# Minibinder design review: glycine cleavage system H protein

The target was the glycine cleavage system H protein.

Target sequence: MVNVPEGLRYTKTHEWVNVEDGVATMGATDYAQSELGDITYIELPEPGTEVTQTEPMGVIESVKAASDVYAAVSGEVTEINQDVVDAPETVNSSPYDAWFVRIRMSNPEELDNLMNAEDYETYVAEQEGGH

Starting binder sequence: PPDFLLTESEITAIMIGFRAELRGIFAAAAPSLGKREQRDLRKFLQRIMLAKLRELRPHAIPEEEYDRVRGRDRDRDRDRQ

The predicted pose of the binder on its target:
């Protein structure tokens, strides 16, 4: 059973999002880190970069896999978490504290495309082939 | 196939140590650099990190396969499939 905090929003590509005052803070979910294994490399866009919901904006790699990081919302990246880039293993140990970027949202209505915790738990269970 | 195989745990340990070395290089150089040069050095060191990971990844095997490849069947934990 993976950890899915209430109060966050979730993408189908396994990013979590917290929104305050028009700014989205996002990272990888507990499920994402468990599927990737030990994360050893993270590459994120620079502040000032424009990103578009569902489009790749960064890279996360482990020993066994490489995956894109997808923008959870459209907007401008205002901040990156350099501590996570410098210590990618923190995504494994504390995925919901290991935020990647902050995005000033250009289209807040896009939040309606994201899942709540209950829907994301159901979505993850379906991907694990749960019977 | 490479004659040299590594478990995922061994590769992870190598990468943690390698990253620590590169952070030491950055910390030693950064005080004498401007912000632009620090950013360029950080990007350069990240490329080296990625190149190292990609050099090691083809040598990886899962932990459970390591004992099988190396010859003994003392580890029967296939129950986790």
């Amino acid at each position: 059973m993976v950890n899915v905090p209430e109060g966050l929003r979730y993408t189908k590509t396994h990013e979590w999002v917290n929104v305050e005052d028009g700014v989205a803070t996002m990272g990888a979910t507990d499920y994402a880190q468990s599927e990737l294994g030990d994360i050893t490399y993270i590459e994120l866009p620079e502040p000032g970069t424009e990103v578009t919901q569902t489009e790749p904006m960064g890279v996360i790699e482990s020993v066994k896999a490489a995956s894109d990081v997808y923008a959870a919302v459209s907007g401008e990246v205002t901040e990156i978490n350099q501590d996570v880039v410098d210590a990618p293993e923190t995504v494994n140990s504390s995925p919901y504290d290991a935020w990647f970027v902050r995005i000033r949202m250009s289209n807040p209505e896009e939040l309606d495309n994201l899942m709540n915790a209950e829907d994301y738990e159901t979505y993850v269970a379906e991907q694990e082939g749960g019977h | 196939p490479p004659d040299f195989l590594l478990t995922e745990s061994e590769i992870t340990a190598i990468m943690i140590g390698f990253r620590a070395e590169l952070r030491g290089i950055f910390a030693a150089a950064a005080p004498s650099l401007g912000k632009r040069e620090q950013r360029d050095l950080r990007k350069f060191l990240q490329r080296i990190m990625l190149a190292k990971l990609r050099e090691l990844r083809p040598h990886a095997i899962p932990e459970e396969e390591y004992d099988r490849v190396r010859g003994r069947d003392r580890d029967r934990d296939r129950d986790r499939q």

All structures and binding outcomes described here were predicted by a model, and none was measured experimentally.

## Trial 1: Arg23Leu

Replacing binder Arg23, in helix 1, with leucine made the design far more likely to bind, by the model. The arginine had only grazed target Asp86, whereas leucine packed against it. Binder Arg19 also gained packing on Asp86, while binder Leu53 loosened from target Glu61 and Ser62. A compact nonpolar side chain probably let this part of the helix sit more snugly. This variant became the working design.

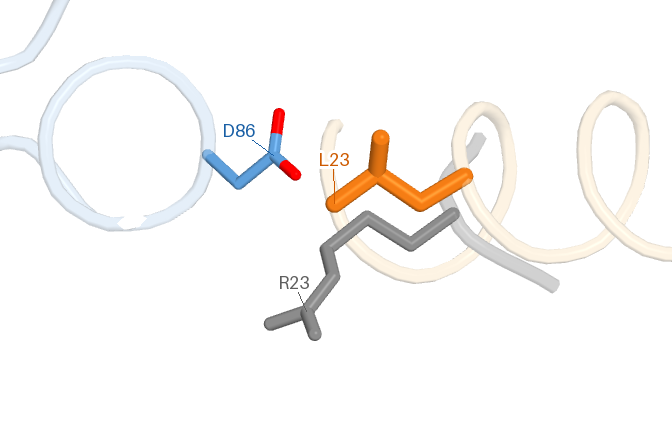
Arg23Leu beside target Asp86, with the old side chain in gray, the new one in orange and the target in blue. Throughout, dashed lines are the polar contacts of just the one model drawn; the text goes by what most predictions agree on, which may be fewer bonds.

## Trial 2: Arg19Ile, Leu50Lys, Leu53Phe

With Arg19Ile in helix 1 and Leu50Lys and Leu53Phe in helix 2, the modelled interface deteriorated sharply. The binder could not be placed reliably. Its Arg19 had formed a salt bridge with target Glu89 and hydrogen bonds to the Thr40 and Asp86 backbones, which isoleucine's side chain cannot make. Binder Leu50 had rested on target Tyr41, with Leu53 lightly touching nearby, so any of the replacements could have contributed.

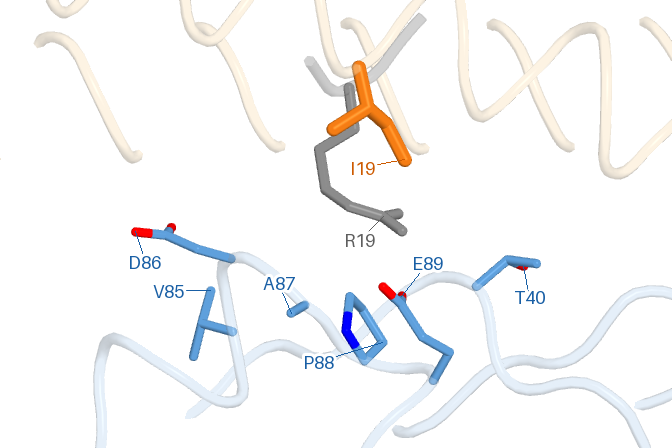
Arg19Ile overlaid on the working design's pose, near target Thr40, Asp86, Pro88 and Glu89.

## Trial 3: Thr12Val, Met49Leu, Ala60Tyr

Together, Thr12Val in helix 1, Met49Leu in helix 2 and Ala60Tyr in the following loop improved the modelled interface. Valine gave up threonine's hydrogen bond to target Asp38 but kept the packing. Leucine settled against target Tyr41, where methionine had made no lasting contact, and tyrosine covered target Val63 and Lys64, where alanine had only brushed Val63.

Binder Glu8 also gained contact with target Asp38, while binder Arg19 lost its hydrogen bond to target Thr40. Added packing plausibly explained the gain, though no single replacement could be credited. All three were carried into the working design.

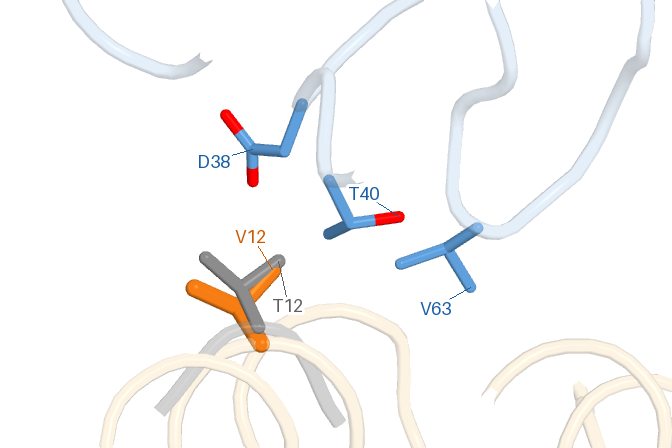
Thr12Val with target Asp38, Thr40 and Val63.

## Trial 4: Met15Gln, Gln46Met, Arg47His

The combination of Met15Gln in helix 1 with Gln46Met and Arg47His in helix 2 was predicted to be much less likely to bind. No dependable pose emerged. Binder Met15 had packed against target Thr40, and binder Gln46 had hydrogen-bonded to the backbone of target Ile42. Reversing the polarity of both positions may have spoiled the fit to these strand residues. Binder Arg47 had no consistent partner.

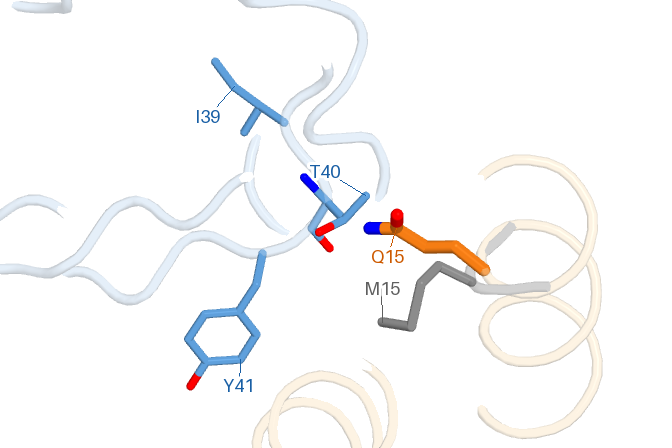
Met15Gln overlaid on the working design's pose, near target Ile39, Thr40 and Tyr41.

## Trial 5: Arg19Ser, Arg47Gln, Arg57Ile

Arg19Ser, Arg47Gln and Arg57Ile caused a large deterioration in the modelled interface and left the binder's position uncertain. Arg57, in binder helix 2, had paired with target Glu61 and hydrogen-bonded to the Ser62 and Val63 backbones. Losing it along with Arg19, the partner of target Glu89, probably removed anchors on separate acidic sites.

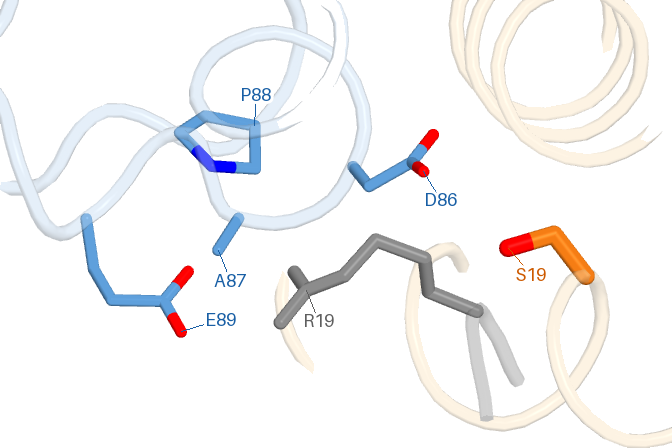
Arg19Ser superimposed on the working design's pose, with target Asp86, Pro88 and Glu89.

## Trial 6: Met15Ile, Leu23Tyr, Gln46Glu

A variant carrying Met15Ile, Leu23Tyr and Gln46Glu was far less likely to bind, by the model, and had no trustworthy pose. Branched isoleucine may have fitted target Thr40 poorly, and tyrosine may have crowded target Asp86. Glutamate also lacks the amide with which glutamine can donate a hydrogen bond to the target backbone. These effects could not be separated.

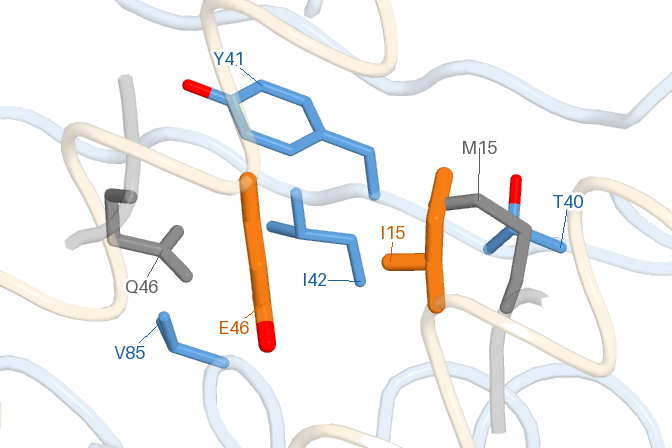
Gln46Glu and Met15Ile overlaid on the working design's pose, near target Thr40, Tyr41 and Ile42.

## Trial 7: Leu53Gln

Leu53Gln alone made the modelled interface deteriorate greatly. Leucine had packed against target Thr40, whereas glutamine hydrogen-bonded to Thr40 and the Ser62 backbone. Meanwhile, binder Arg57 lost its bond to the backbone of target Val63. The new hydrogen bonds apparently did not repay the lost contacts and the cost of removing an amide from water.

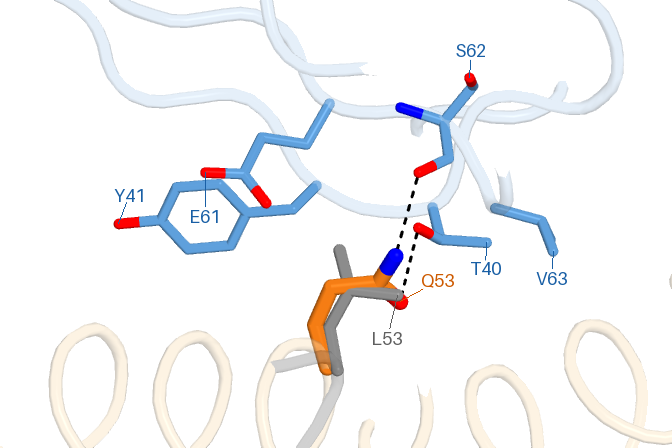
Leu53Gln among target Thr40, Tyr41, Glu61, Ser62 and Val63.

## Trial 8: Glu8Leu

After Glu8Leu, in helix 1, the model judged binding less likely. Leucine kept the contact with target Val63 but lost glutamate's packing and backbone hydrogen bond at target Asp38. Those contacts seemed to outweigh the repulsion between the two acids, and new packing of binder Leu50 on target Glu61 did not compensate.

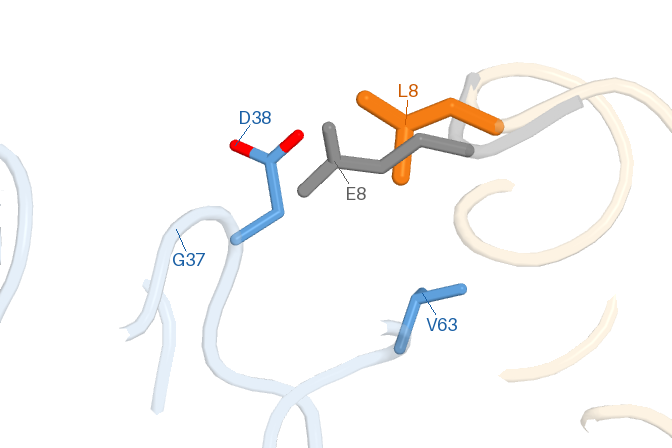
Glu8Leu beside target Gly37, Asp38 and Val63.

## Trial 9: Leu49Gln

With Leu49Gln, the modelled interface deteriorated. Glutamine still lay against target Tyr41, and binder Arg19 regained its hydrogen bond to the backbone of target Thr40, so the contacts alone did not explain the result. The aromatic ring may simply have favored a nonpolar neighbor.

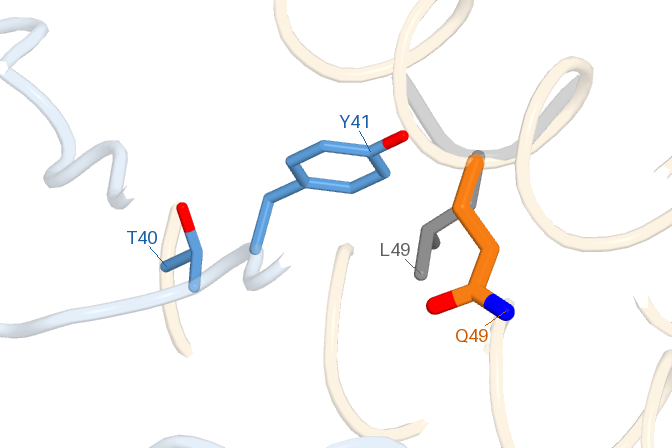
Leu49Gln next to target Thr40 and Tyr41.

## Trial 10: Tyr60Leu

The single replacement Tyr60Leu left the design much less likely to bind, by the model. Tyrosine had lain across target Val63 and Lys64, and with leucine the binder had no well-defined placement. This suggested that the target loop needed the ring's reach or flat surface, beyond nonpolar character alone.

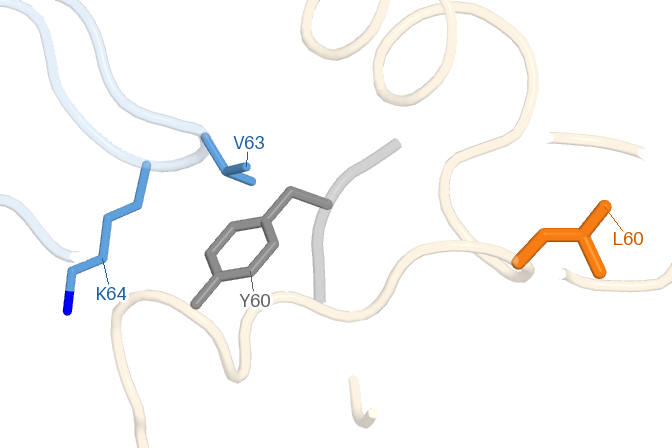
Tyr60Leu superimposed on the working design's pose, with target Val63 and Lys64.

## Trial 11: Arg47Lys

Arg47Lys left the modelled interface essentially unchanged. Neither side chain held a persistent contact with the target, and both carried a positive charge, which probably explained the tolerance. The working design kept Arg47.

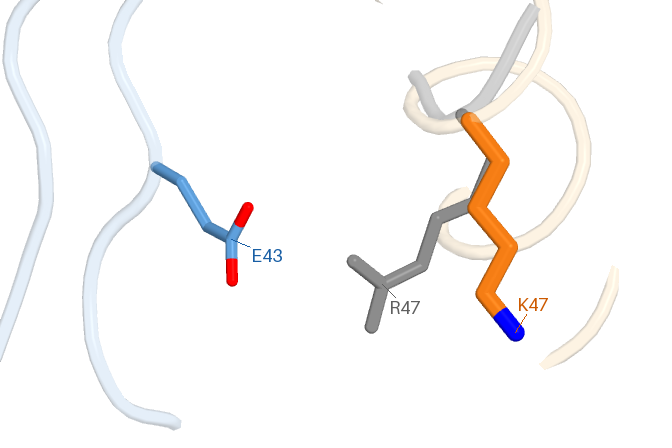
Arg47Lys shown with target Glu43.

## Trial 12: Arg19Asn, Leu49Asn, Arg57Leu

Under Arg19Asn, Leu49Asn and Arg57Leu, the predicted likelihood of binding fell steeply, and no reliable complex was obtained. As in trial 5, shorter neutral residues replaced the arginines that had paired with target Glu89 and Glu61. A polar asparagine in place of the leucine on target Tyr41 may have added to the loss.

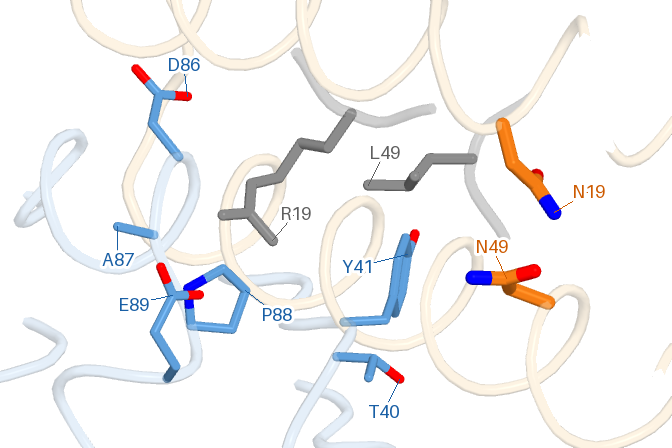
Arg19Asn and Leu49Asn overlaid on the working design's pose, near target Tyr41, Asp86 and Glu89.

## Trial 13: Leu23Met, Ala30Ser, Leu50Arg

Leu23Met, Ala30Ser and Leu50Arg made the design less likely to bind, by the model. Methionine preserved the packing on target Asp86, and binder position 30, in helix 1, had no regular partner before or after. Arginine kept the contact with target Tyr41, added packing on Val59 and Glu61, and formed salt bridges with Glu43 and Glu61. These richer contacts offered no clear explanation for the decline.

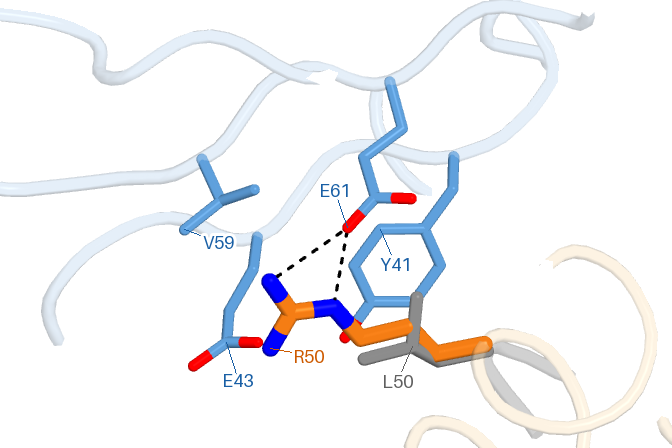
Leu50Arg among target Tyr41, Glu43, Val59 and Glu61.

## Trial 14: Leu23Lys, Arg39Lys, Leu53Lys

When Leu23Lys, Arg39Lys and Leu53Lys were combined, the modelled interface deteriorated severely and the pose became uncertain. Arg39, in binder helix 2, had formed a salt bridge with target Glu46, which lysine could in principle retain. Putting charges where leucines had packed against target Asp86 and Thr40 seemed the likelier cause, though this was not isolated.

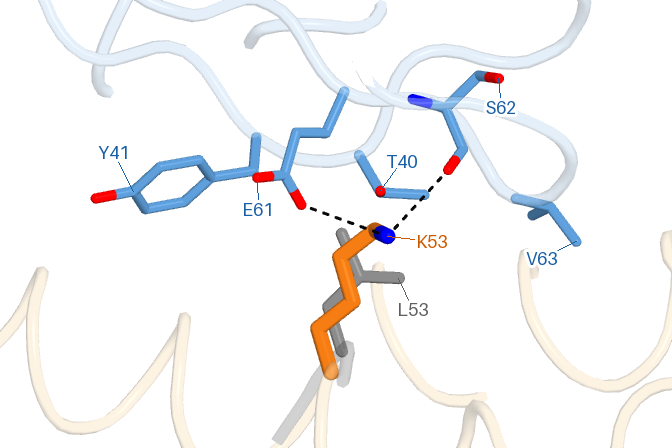
Leu53Lys with target Thr40, Tyr41, Glu61, Ser62 and Val63.

## Trial 15: Glu8Arg, Arg47His, Arg57Val

With Glu8Arg, Arg47His and Arg57Val, the model found binding far less likely and could not settle on a pose. Any attraction between the new Arg8 and target Asp38 was evidently insufficient. Valine could not reproduce the polar contacts of binder Arg57 with target Glu61, Ser62 and Val63, and losing the contacts of binder Glu8 may also have mattered.

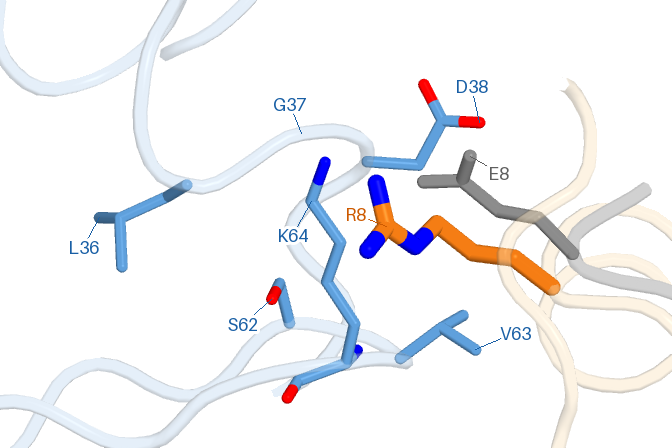
Glu8Arg superimposed on the working design's pose, near target Asp38, Val63 and Lys64.

## Trial 16: Val12Ile, Leu23Phe, Leu49Tyr

Val12Ile, Leu23Phe and Leu49Tyr brought a large deterioration in the modelled interface. Isoleucine kept contact with target Asp38 and reached Val63. Tyrosine stayed on target Tyr41 and added packing and a backbone hydrogen bond at Thr40. Phenylalanine, however, lost leucine's hold on target Asp86.

Although binder Arg57 gained packing on target Val63, binder Met15, Arg19 and Arg42 lost theirs on target Thr40, Pro88 and Gln82, respectively. The combined bulk may have kept the helices from seating closely.

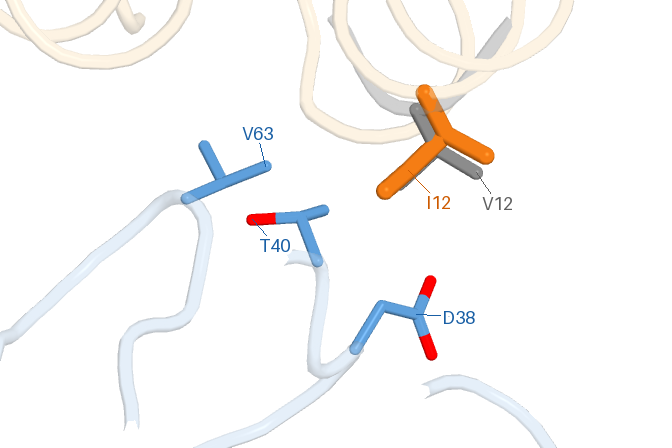
Val12Ile beside target Asp38, Thr40 and Val63.

## The final design and what the target wants

The best design overall was the working design from trial 3, carrying Thr12Val, Arg23Leu, Met49Leu and Ala60Tyr. By the model, it was far more likely to bind than the starting binder.

Final binder sequence: PPDFLLTESEIVAIMIGFRAELLGIFAAAAPSLGKREQRDLRKFLQRILLAKLRELRPHYIPEEEYDRVRGRDRDRDRDRQ

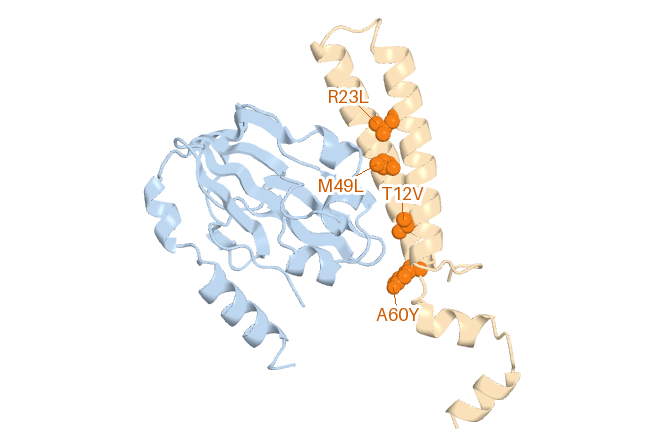
The final complex, with the target in pale blue, the binder in pale orange and side chains that differ from the start as orange spheres.

The predictions favored nonpolar packing on the target's strand, with binder Met15 and Leu53 on Thr40, and binder Leu49 and Leu50 on Tyr41. They also favored a compact leucine at binder position 23 against target Asp86, tyrosine at 60 across target Val63 and Lys64, and glutamate at 8 beside target Asp38. Single replacements supported the choices at positions 8, 23, 49, 53 and 60.

Around this packing, the favored designs kept long, positively charged side chains, notably binder Arg19 and Arg57 facing target Glu89 and Glu61, along with binder Gln46 on the backbone of target Ile42. These were changed only in combinations, so their individual importance remained an inference. Binder position 47 tolerated lysine.

The predictions argued against polar residues at binder positions 49 and 53, leucine in place of Tyr60, and enlarging several packed side chains at once. Extra hydrogen bonds or salt bridges did not in themselves signal a better modelled interface.